How does a nanobody grip a site where a few small and aliphatic side chains lie among charged ones, and much of the hydrogen-bonding capacity belongs to backbone? That is the problem posed by this bacterial winged helix-turn-helix domain-containing protein. Every structure and change in binding described here is computed, not measured.

The target sequence is MSYAEFKSAIQHHLRKNRQGATWVELREALALPYDRACPEWTRRLEEEIGLVRRKGSGRALVWVLSSSSAAPSRAPQT

The starting nanobody is EVQLVESGGGLVQAGGSLRLSCVASGITLADSAQAWYRQPPGNERDWVATISRTLLLYADSVKGRFTVSRDNAKNTLYLQMNSLEPEDTATYYCWDIKARIWGQGTLVTVSS

Predicted structure:
């Protein structure tokens, strides 16, 4: 799987699952054979699609898209 | 005794079609997600397509040419490959995430 394909798949899944997902949940939903997310690709997603990994109710970080979190671009409207 | 067995590979000319099968035993495909992967000669396994109850995804290189499907009554995963190109030459594997197993693979050779 190329980075572009991975990015598209993660973005697609997280847009449908606004509550977020752990890496294990993403891996299972996408049927990925990787034990761990690639750190380089994860960092690129954080930069390119607004991926945020935050604490949830469990020990694993929850992956969410923060692009809908109204970045500073909404400041001119107030 | 959990097993995936691919079949349907062979030699085909460019522009041709093949249908691959992946028969599962010891697991129920409907309860999991599966993917097709392929390994071109001298290269690593690369993702082709993923199917689950809610998801259907394809690699950019196969979109519009390949179709993945499942027959839950036969516990079988399929890959319909159309408009085959020489770069589709590879050993094709099915993968099940719940059981975390690969099949043995089936060789597809596309000649020009």
């Amino acid at each position: 799987m190329s980075y572009a394909e991975f990015k598209s798949a993660i973005q697609h899944h997280l847009r449908k699952n606004r509550q977020g997902a752990t890496w294990v949940e993403l891996r299972e939903a996408l049927a990925l054979p990787y034990d761990r997310a690639c750190p380089e690709w994860t960092r690129r997603l954080e930069e390119e699609i607004g991926l945020v990994r935050r604490k949830g109710s469990g020990r694993a970080l929850v992956w969410v898209l923060s692009s809908s979190s109204a970045a500073p671009s909404r400041a001119p409207q107030t | 005794e959990v097993q995936l067995v691919e079949s349907g590979g062979g030699l085909v000319q460019a522009g041709g079609s093949l249908r691959l099968s992946c028969v599962a035993s010891g697991i129920t495909l409907a309860d999991s997600a599966q993917a097709w992967y392929r390994q071109p000669p001298g290269n690593e396994r690369d993702w082709v397509a993923t199917i689950s109850r809610t998801l259907l995804l394809y690699a950019d290189s196969v979109k519009g040419r390949f179709t993945v499907s499942r027959d839950n009554a036969k516990n079988t995963l399929y890959l319909q490959m159309n408009s085959l190109e020489p770069e589709d030459t590879a050993t094709y594997y099915c993968w099940d995430i719940k059981a975390r197993i690969w099949g043995q693979g089936t060789l597809v050779t596309v000649s020009s």

Numbering runs sequentially along each chain, without an antibody scheme. The target's helices present E5, A9, H12, K16 and R27 through L30, and its loops supply M1 and A31 through D35. At the start, binder Y37, W95 and W102 gather around target P33, binder T50 and L55 meet target L30, and binder W47 covers target M1 and E5. Replacements are always in the binder, and each mutant is built from and compared with the reference, the best design so far.

We begin with A59->Y + I97->T. A59 in CDR2 grazes target E5, while I97 in CDR3 lies against target R27, E28 and A31. Predicted affinity is lower. No reliable pose emerges, so a loss of nonpolar packing at 97 is only a guess at the cause.

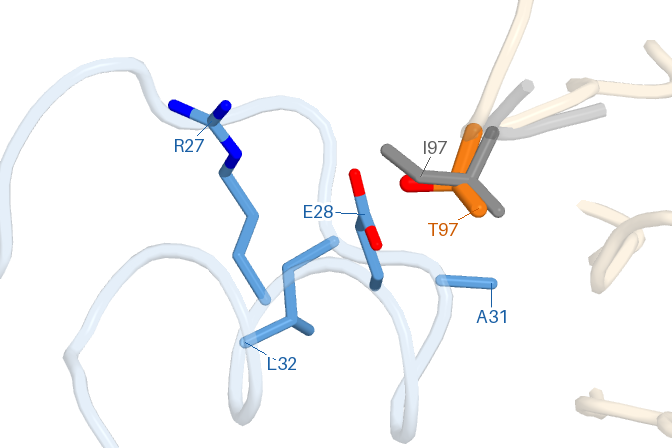
I97->T, with the old side chain in gray, the new one in orange, and target R27, E28, A31 and L32 in blue. The close-ups each come from a single predicted structure, whose polar contacts are dashed; the discussion ignores those that don't recur across predictions.

S52->G + I97->R changes the same isoleucine along with a CDR2 serine that just reaches target A29. The mutant is predicted to bind more tightly and becomes the reference. R97 keeps the old packing, forms salt bridges with target E28 and D35, and hydrogen-bonds to the backbone of target L32 and Y34. Binder A33 also settles against target A31, while G52 stays marginal. These gains plausibly outweigh the nearby positive charge of target R27 and the loss of hydrogen bonds from binder D46 and T50 to the target backbone.

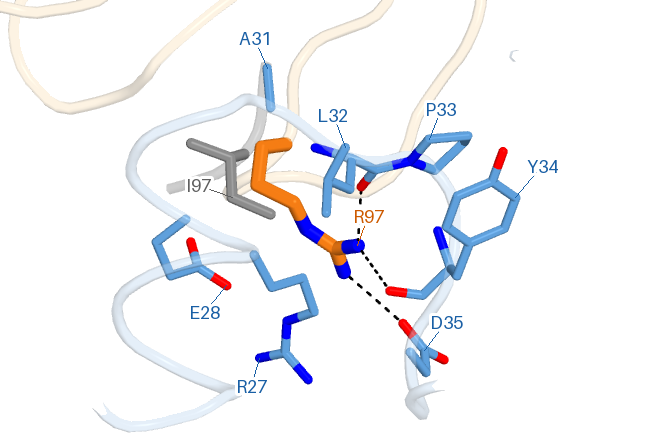
I97->R beside target R27, E28 and A31 through D35.

In A35->F + K98->Y, both old residues are peripheral: A35 in CDR1 brushes target A31, and K98 in CDR3 brushes target E28. The pair is predicted to destabilize the complex severely. The binder cannot be placed with confidence, but a phenyl ring may need more room than the alanine's position offers.

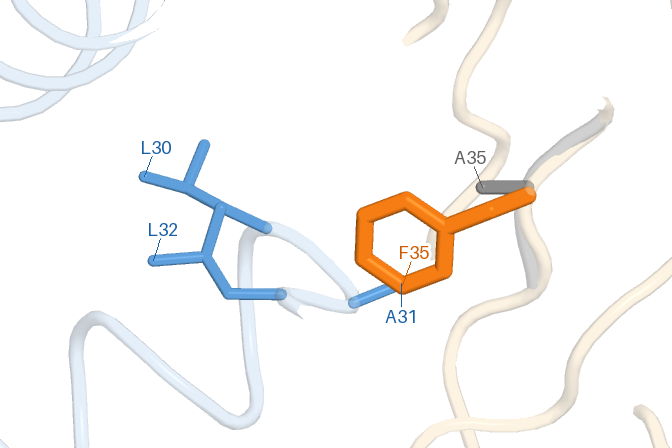
A35->F laid onto the reference pose, near target L30, A31 and L32.

Q34->N + T54->D alters a CDR1 glutamine at the fringe of target A31 and a CDR2 threonine at the fringe of target K16. Predicted affinity is higher, and both replacements are carried forward. N34 remains marginal, but D54 hydrogen-bonds through its backbone to target K16, whose charge may also favor a nearby carboxylate. Elsewhere, binder A33 gains contact with target A29, and binder D46 recovers its bond to the backbone of target M1.

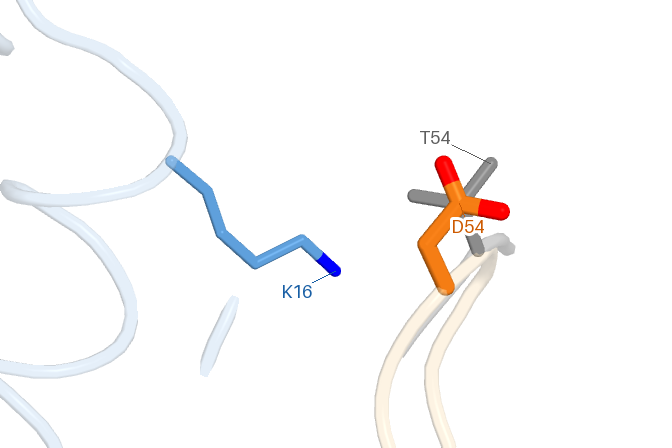
T54->D next to target K16.

Next comes L57->W + R97->Q. L57 in CDR2 rests on target A9, and R97 pairs with target E28 and D35. This mutant underperforms in silico. W57 extends its reach to target M1 and L30, and Q97 retains the packing and the bond to target L32, but the salt bridges from 97 vanish. Binder A33, D54 and L55 also let go of target A29, K16 and L30, respectively, so the indole may gain its surface at its neighbors' expense.

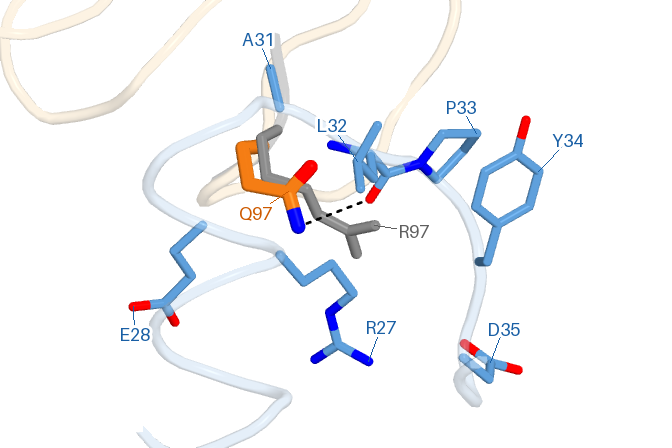
R97->Q among target R27, E28, L32 and D35.

A35->R + K98->R puts arginines in place of two residues that only skim target A31 and E28. Predicted affinity is far lower, and the binding mode is uncertain. Since lysine to arginine preserves charge, the likelier culprit is the new bulk and charge at 35.

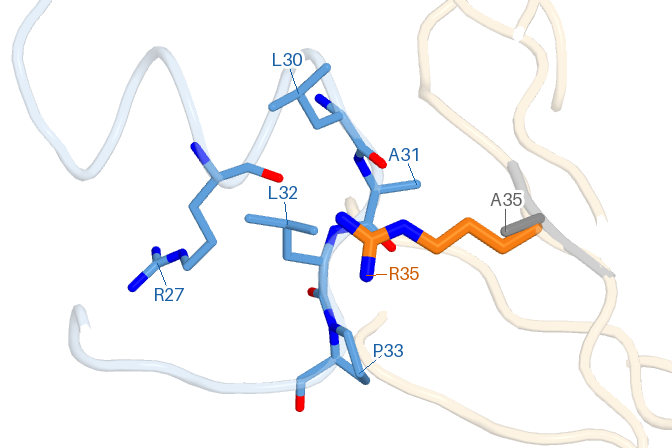
A35->R superposed on the reference pose, with target R27 and L30 through P33.

With A33->M + R100->K, the old CDR1 alanine nestles against target A29 and A31, and the CDR3 arginine by now forms a salt bridge with target D35. The mutant is predicted to bind much more weakly. There is no dependable structure to inspect; methionine could crowd a close contact, or lysine could fail to reproduce the guanidinium's geometry.

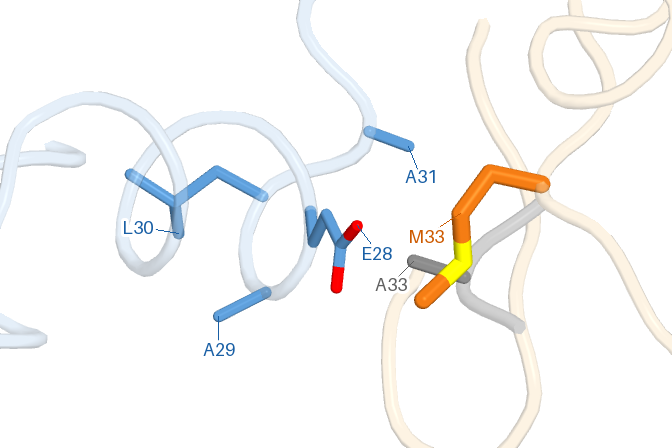
A33->M facing target E28 through A31.

A35->Y + D54->Y replaces the alanine near target A31 and the aspartate whose backbone bonds to target K16. It underperforms badly in silico and has no well-defined pose. Another large residue at 35 fits the idea of crowding, although removing the negative charge near target K16 could contribute.

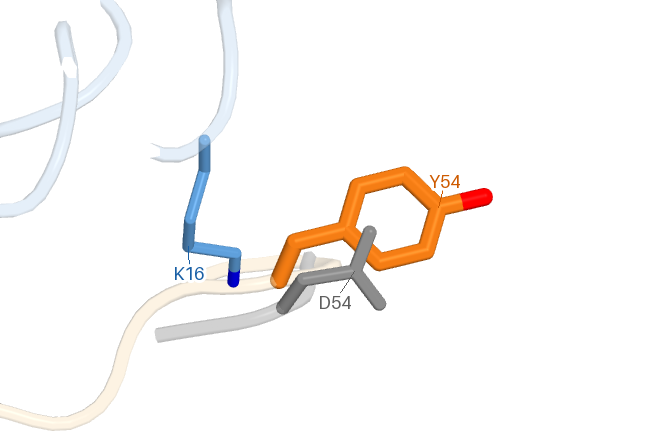
D54->Y laid onto the reference pose beside target K16.

In T50->V + K98->G, the CDR2 threonine leans on target L30 and the lysine hardly reaches target E28. The pair is predicted to destabilize the complex. Yet V50 contacts both target L30 and A31, G98 remains peripheral, and binder Y37 gains a hydrogen bond to the backbone of target A31. The contacts do not explain the loss; a missing hydroxyl or a floppier CDR3 might.

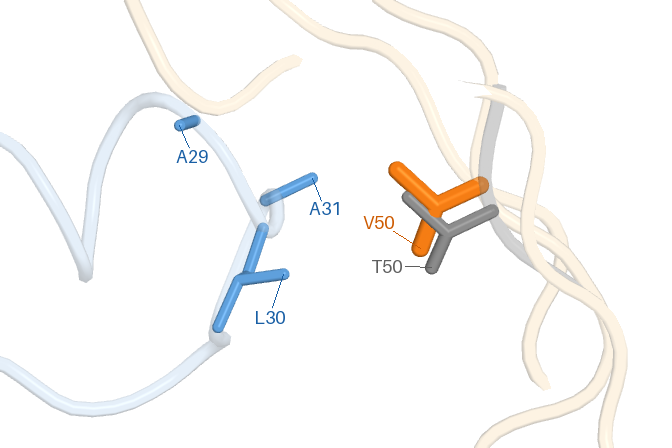
T50->V against target A29, L30 and A31.

N34->V + L57->G exchanges a residue at the edge of target A31 and the leucine covering target A9. Predicted affinity is much lower. V34 is as marginal as its predecessor, whereas G57 has no persistent contact with the target. Uncovering target A9 and loosening the binder backbone are plausible costs, and the same new bond from binder Y37 does not offset the loss.

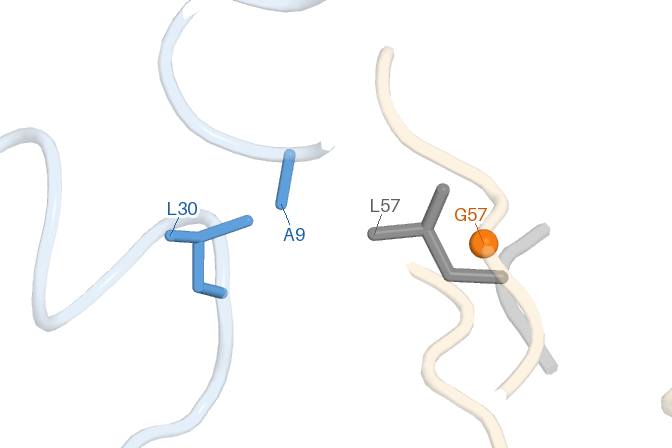
L57->G with target A9 and L30.

A35->S + R97->K adds a hydroxyl to the alanine bordering target A31 and swaps the cation that bridges target E28 and D35. The mutant is predicted to bind far more weakly, with no trustworthy pose. Lysine may not span the same partners, or position 35 may reject even a small polar group.

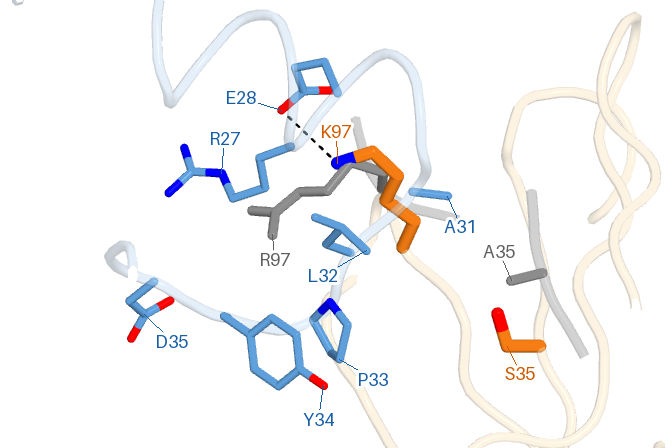
R97->K and A35->S around target R27, E28 and A31 through D35.

A33->V + R100->Y revisits the alanine against target A29 and A31 and the arginine paired with target D35. It is predicted to destabilize the complex greatly. The geometry is unresolved, but tyrosine cannot make that salt bridge, and branched valine may not fit where a methyl does.

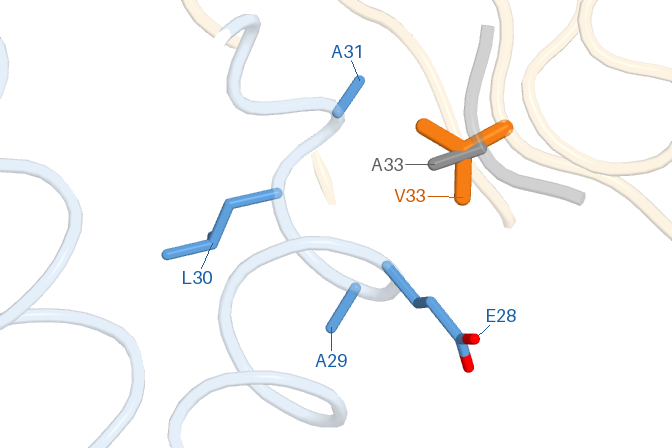
A33->V alongside target E28 through A31.

K98->N + R100->H changes two CDR3 cations, one scarcely touching target E28 and the other paired with target D35. Predicted affinity is far lower, again without a settled pose. Binder A33 is intact here, which strengthens the suspicion that R100 matters, though the lost charge at 98 could matter too.

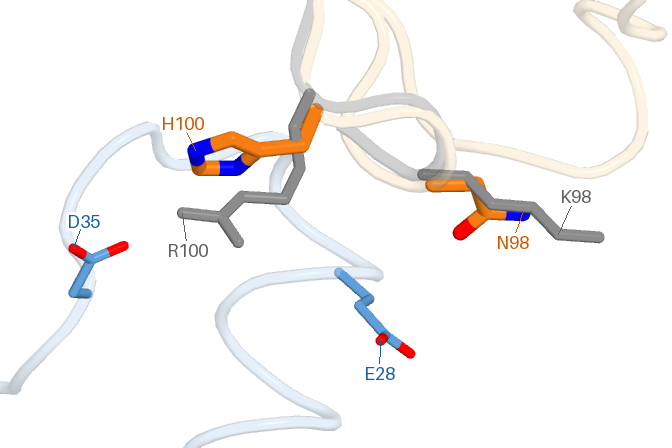
R100->H and K98->N with target E28 and D35.

L57->H + R97->Q returns to the leucine on target A9 and the arginine between target E28 and D35. It underperforms by a wide margin in silico. H57 contacts target A9 and H12, and Q97 hydrogen-bonds to target E28 and the backbone of L32. The salt bridges from 97 are gone, binder A33 leaves target A29, and binder W95 loses its bond to target A31 as Y37 gains one. The earlier Q97 mutant differs only in having W57 and suffers less, suggesting that polar histidine suits this patch poorly.

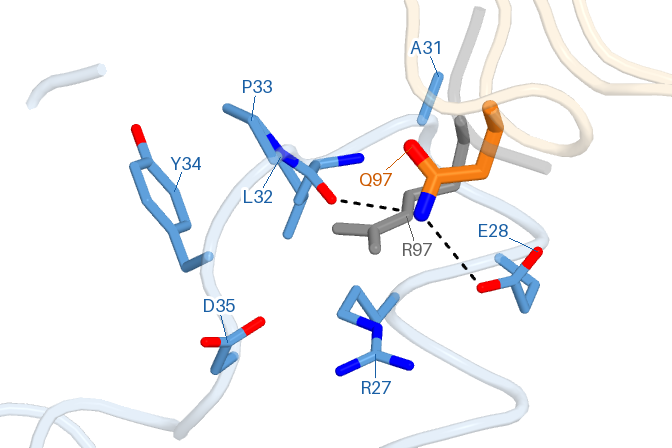
R97->Q near target R27, E28, A31, L32 and D35.

T50->I + R97->Y replaces the threonine on target L30 and the arginine engaging target E28, L32 and D35. The mutant is predicted to bind much more weakly. Its contacts cannot be assigned, but a rigid ring at 97 or extra bulk at 50 could prevent close approach.

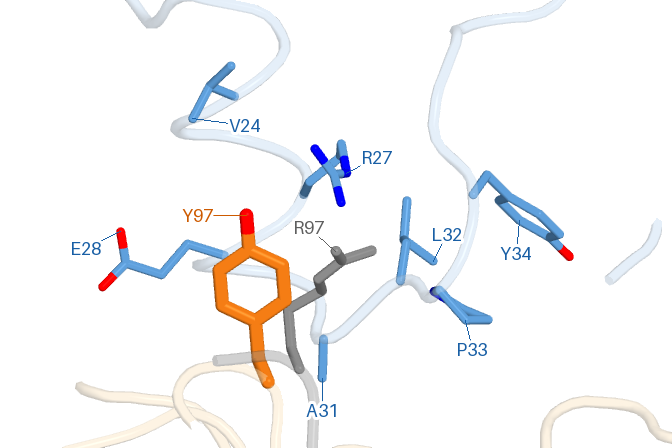
R97->Y amid target V24, R27, E28 and A31 through Y34.

A33->M + W95->F alters the alanine on target A29 and A31 and a CDR3 tryptophan that lies over target A31 and P33, bonding to the A31 backbone. Predicted affinity is far lower, and no convincing pose is found. Phenylalanine lacks the indole's hydrogen-bond donor, but M33 has appeared in a poor mutant before, so the blame cannot be divided.

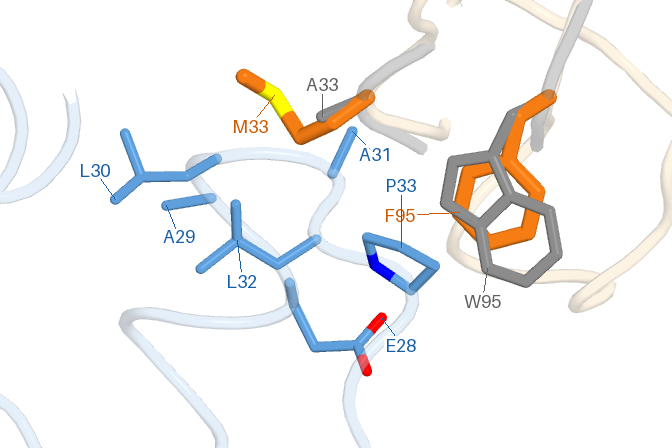
A33->M and W95->F by target E28 through P33.

In D31->A + R97->S, the CDR1 aspartate has no lasting target contact, while the arginine pairs with target E28 and D35 close to target R27. The mutant is predicted to stabilize the complex and becomes the reference. S97 sits against target E28 and A31 and hydrogen-bonds to the E28 backbone. Binder Y37 and R100 gain bonds to the backbone of target A31 and P33, respectively, although R100 now approaches target R27. A small residue may let CDR3 seat well enough to repay the lost salt bridges. The binder's new A31 makes no steady contact, but an indirect contribution cannot be excluded.

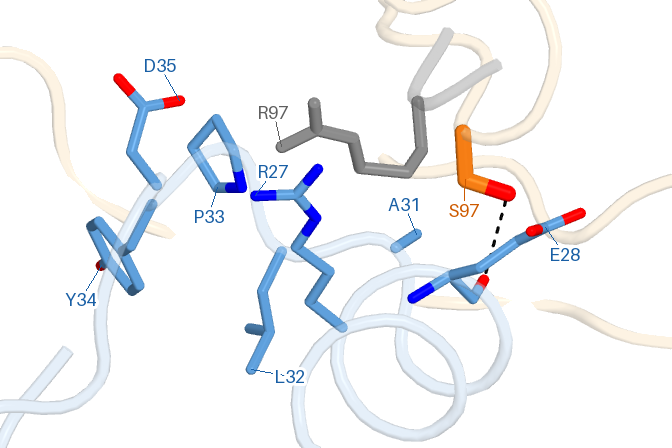
R97->S beside target R27, E28 and A31 through D35.

This is the best design overall, carrying D31->A + Q34->N + S52->G + T54->D + I97->S. Its interface is modelled with confidence, and its predicted affinity is far higher than the starting nanobody's.

Its sequence is EVQLVESGGGLVQAGGSLRLSCVASGITLAASANAWYRQPPGNERDWVATIGRDLLLYADSVKGRFTVSRDNAKNTLYLQMNSLEPEDTATYYCWDSKARIWGQGTLVTVSS

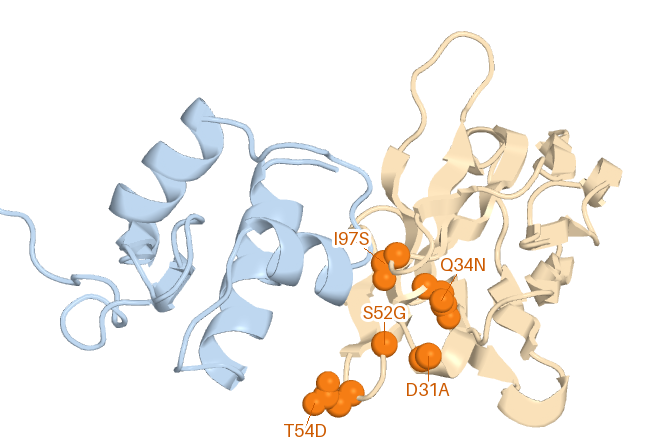
The whole final complex, with the target in pale blue, the binder in pale orange and side chains that differ from the start as orange spheres.

The predictions favor a binder that surrounds target P33 with aromatics (Y37, W95 and W102) and offers hydrogen bonds to the target backbone between E28 and P33. Binder W47 covers target M1 and E5, T50 and L55 hold target L30, L57 covers target A9, and D54 meets target K16. In the binder, arginine is favored at 100, where it pairs with target D35. At 97, a serine bonding to backbone features in the best design, with a salt-bridging arginine as the runner-up. Alanine is favored at 33 and 35, where there seems to be little spare room. The changes to avoid are enlarging those alanines, giving up R100, putting glycine or histidine at 57, and trading T50 for a purely aliphatic residue. Because the replacements come in pairs, these single-position preferences remain inferences.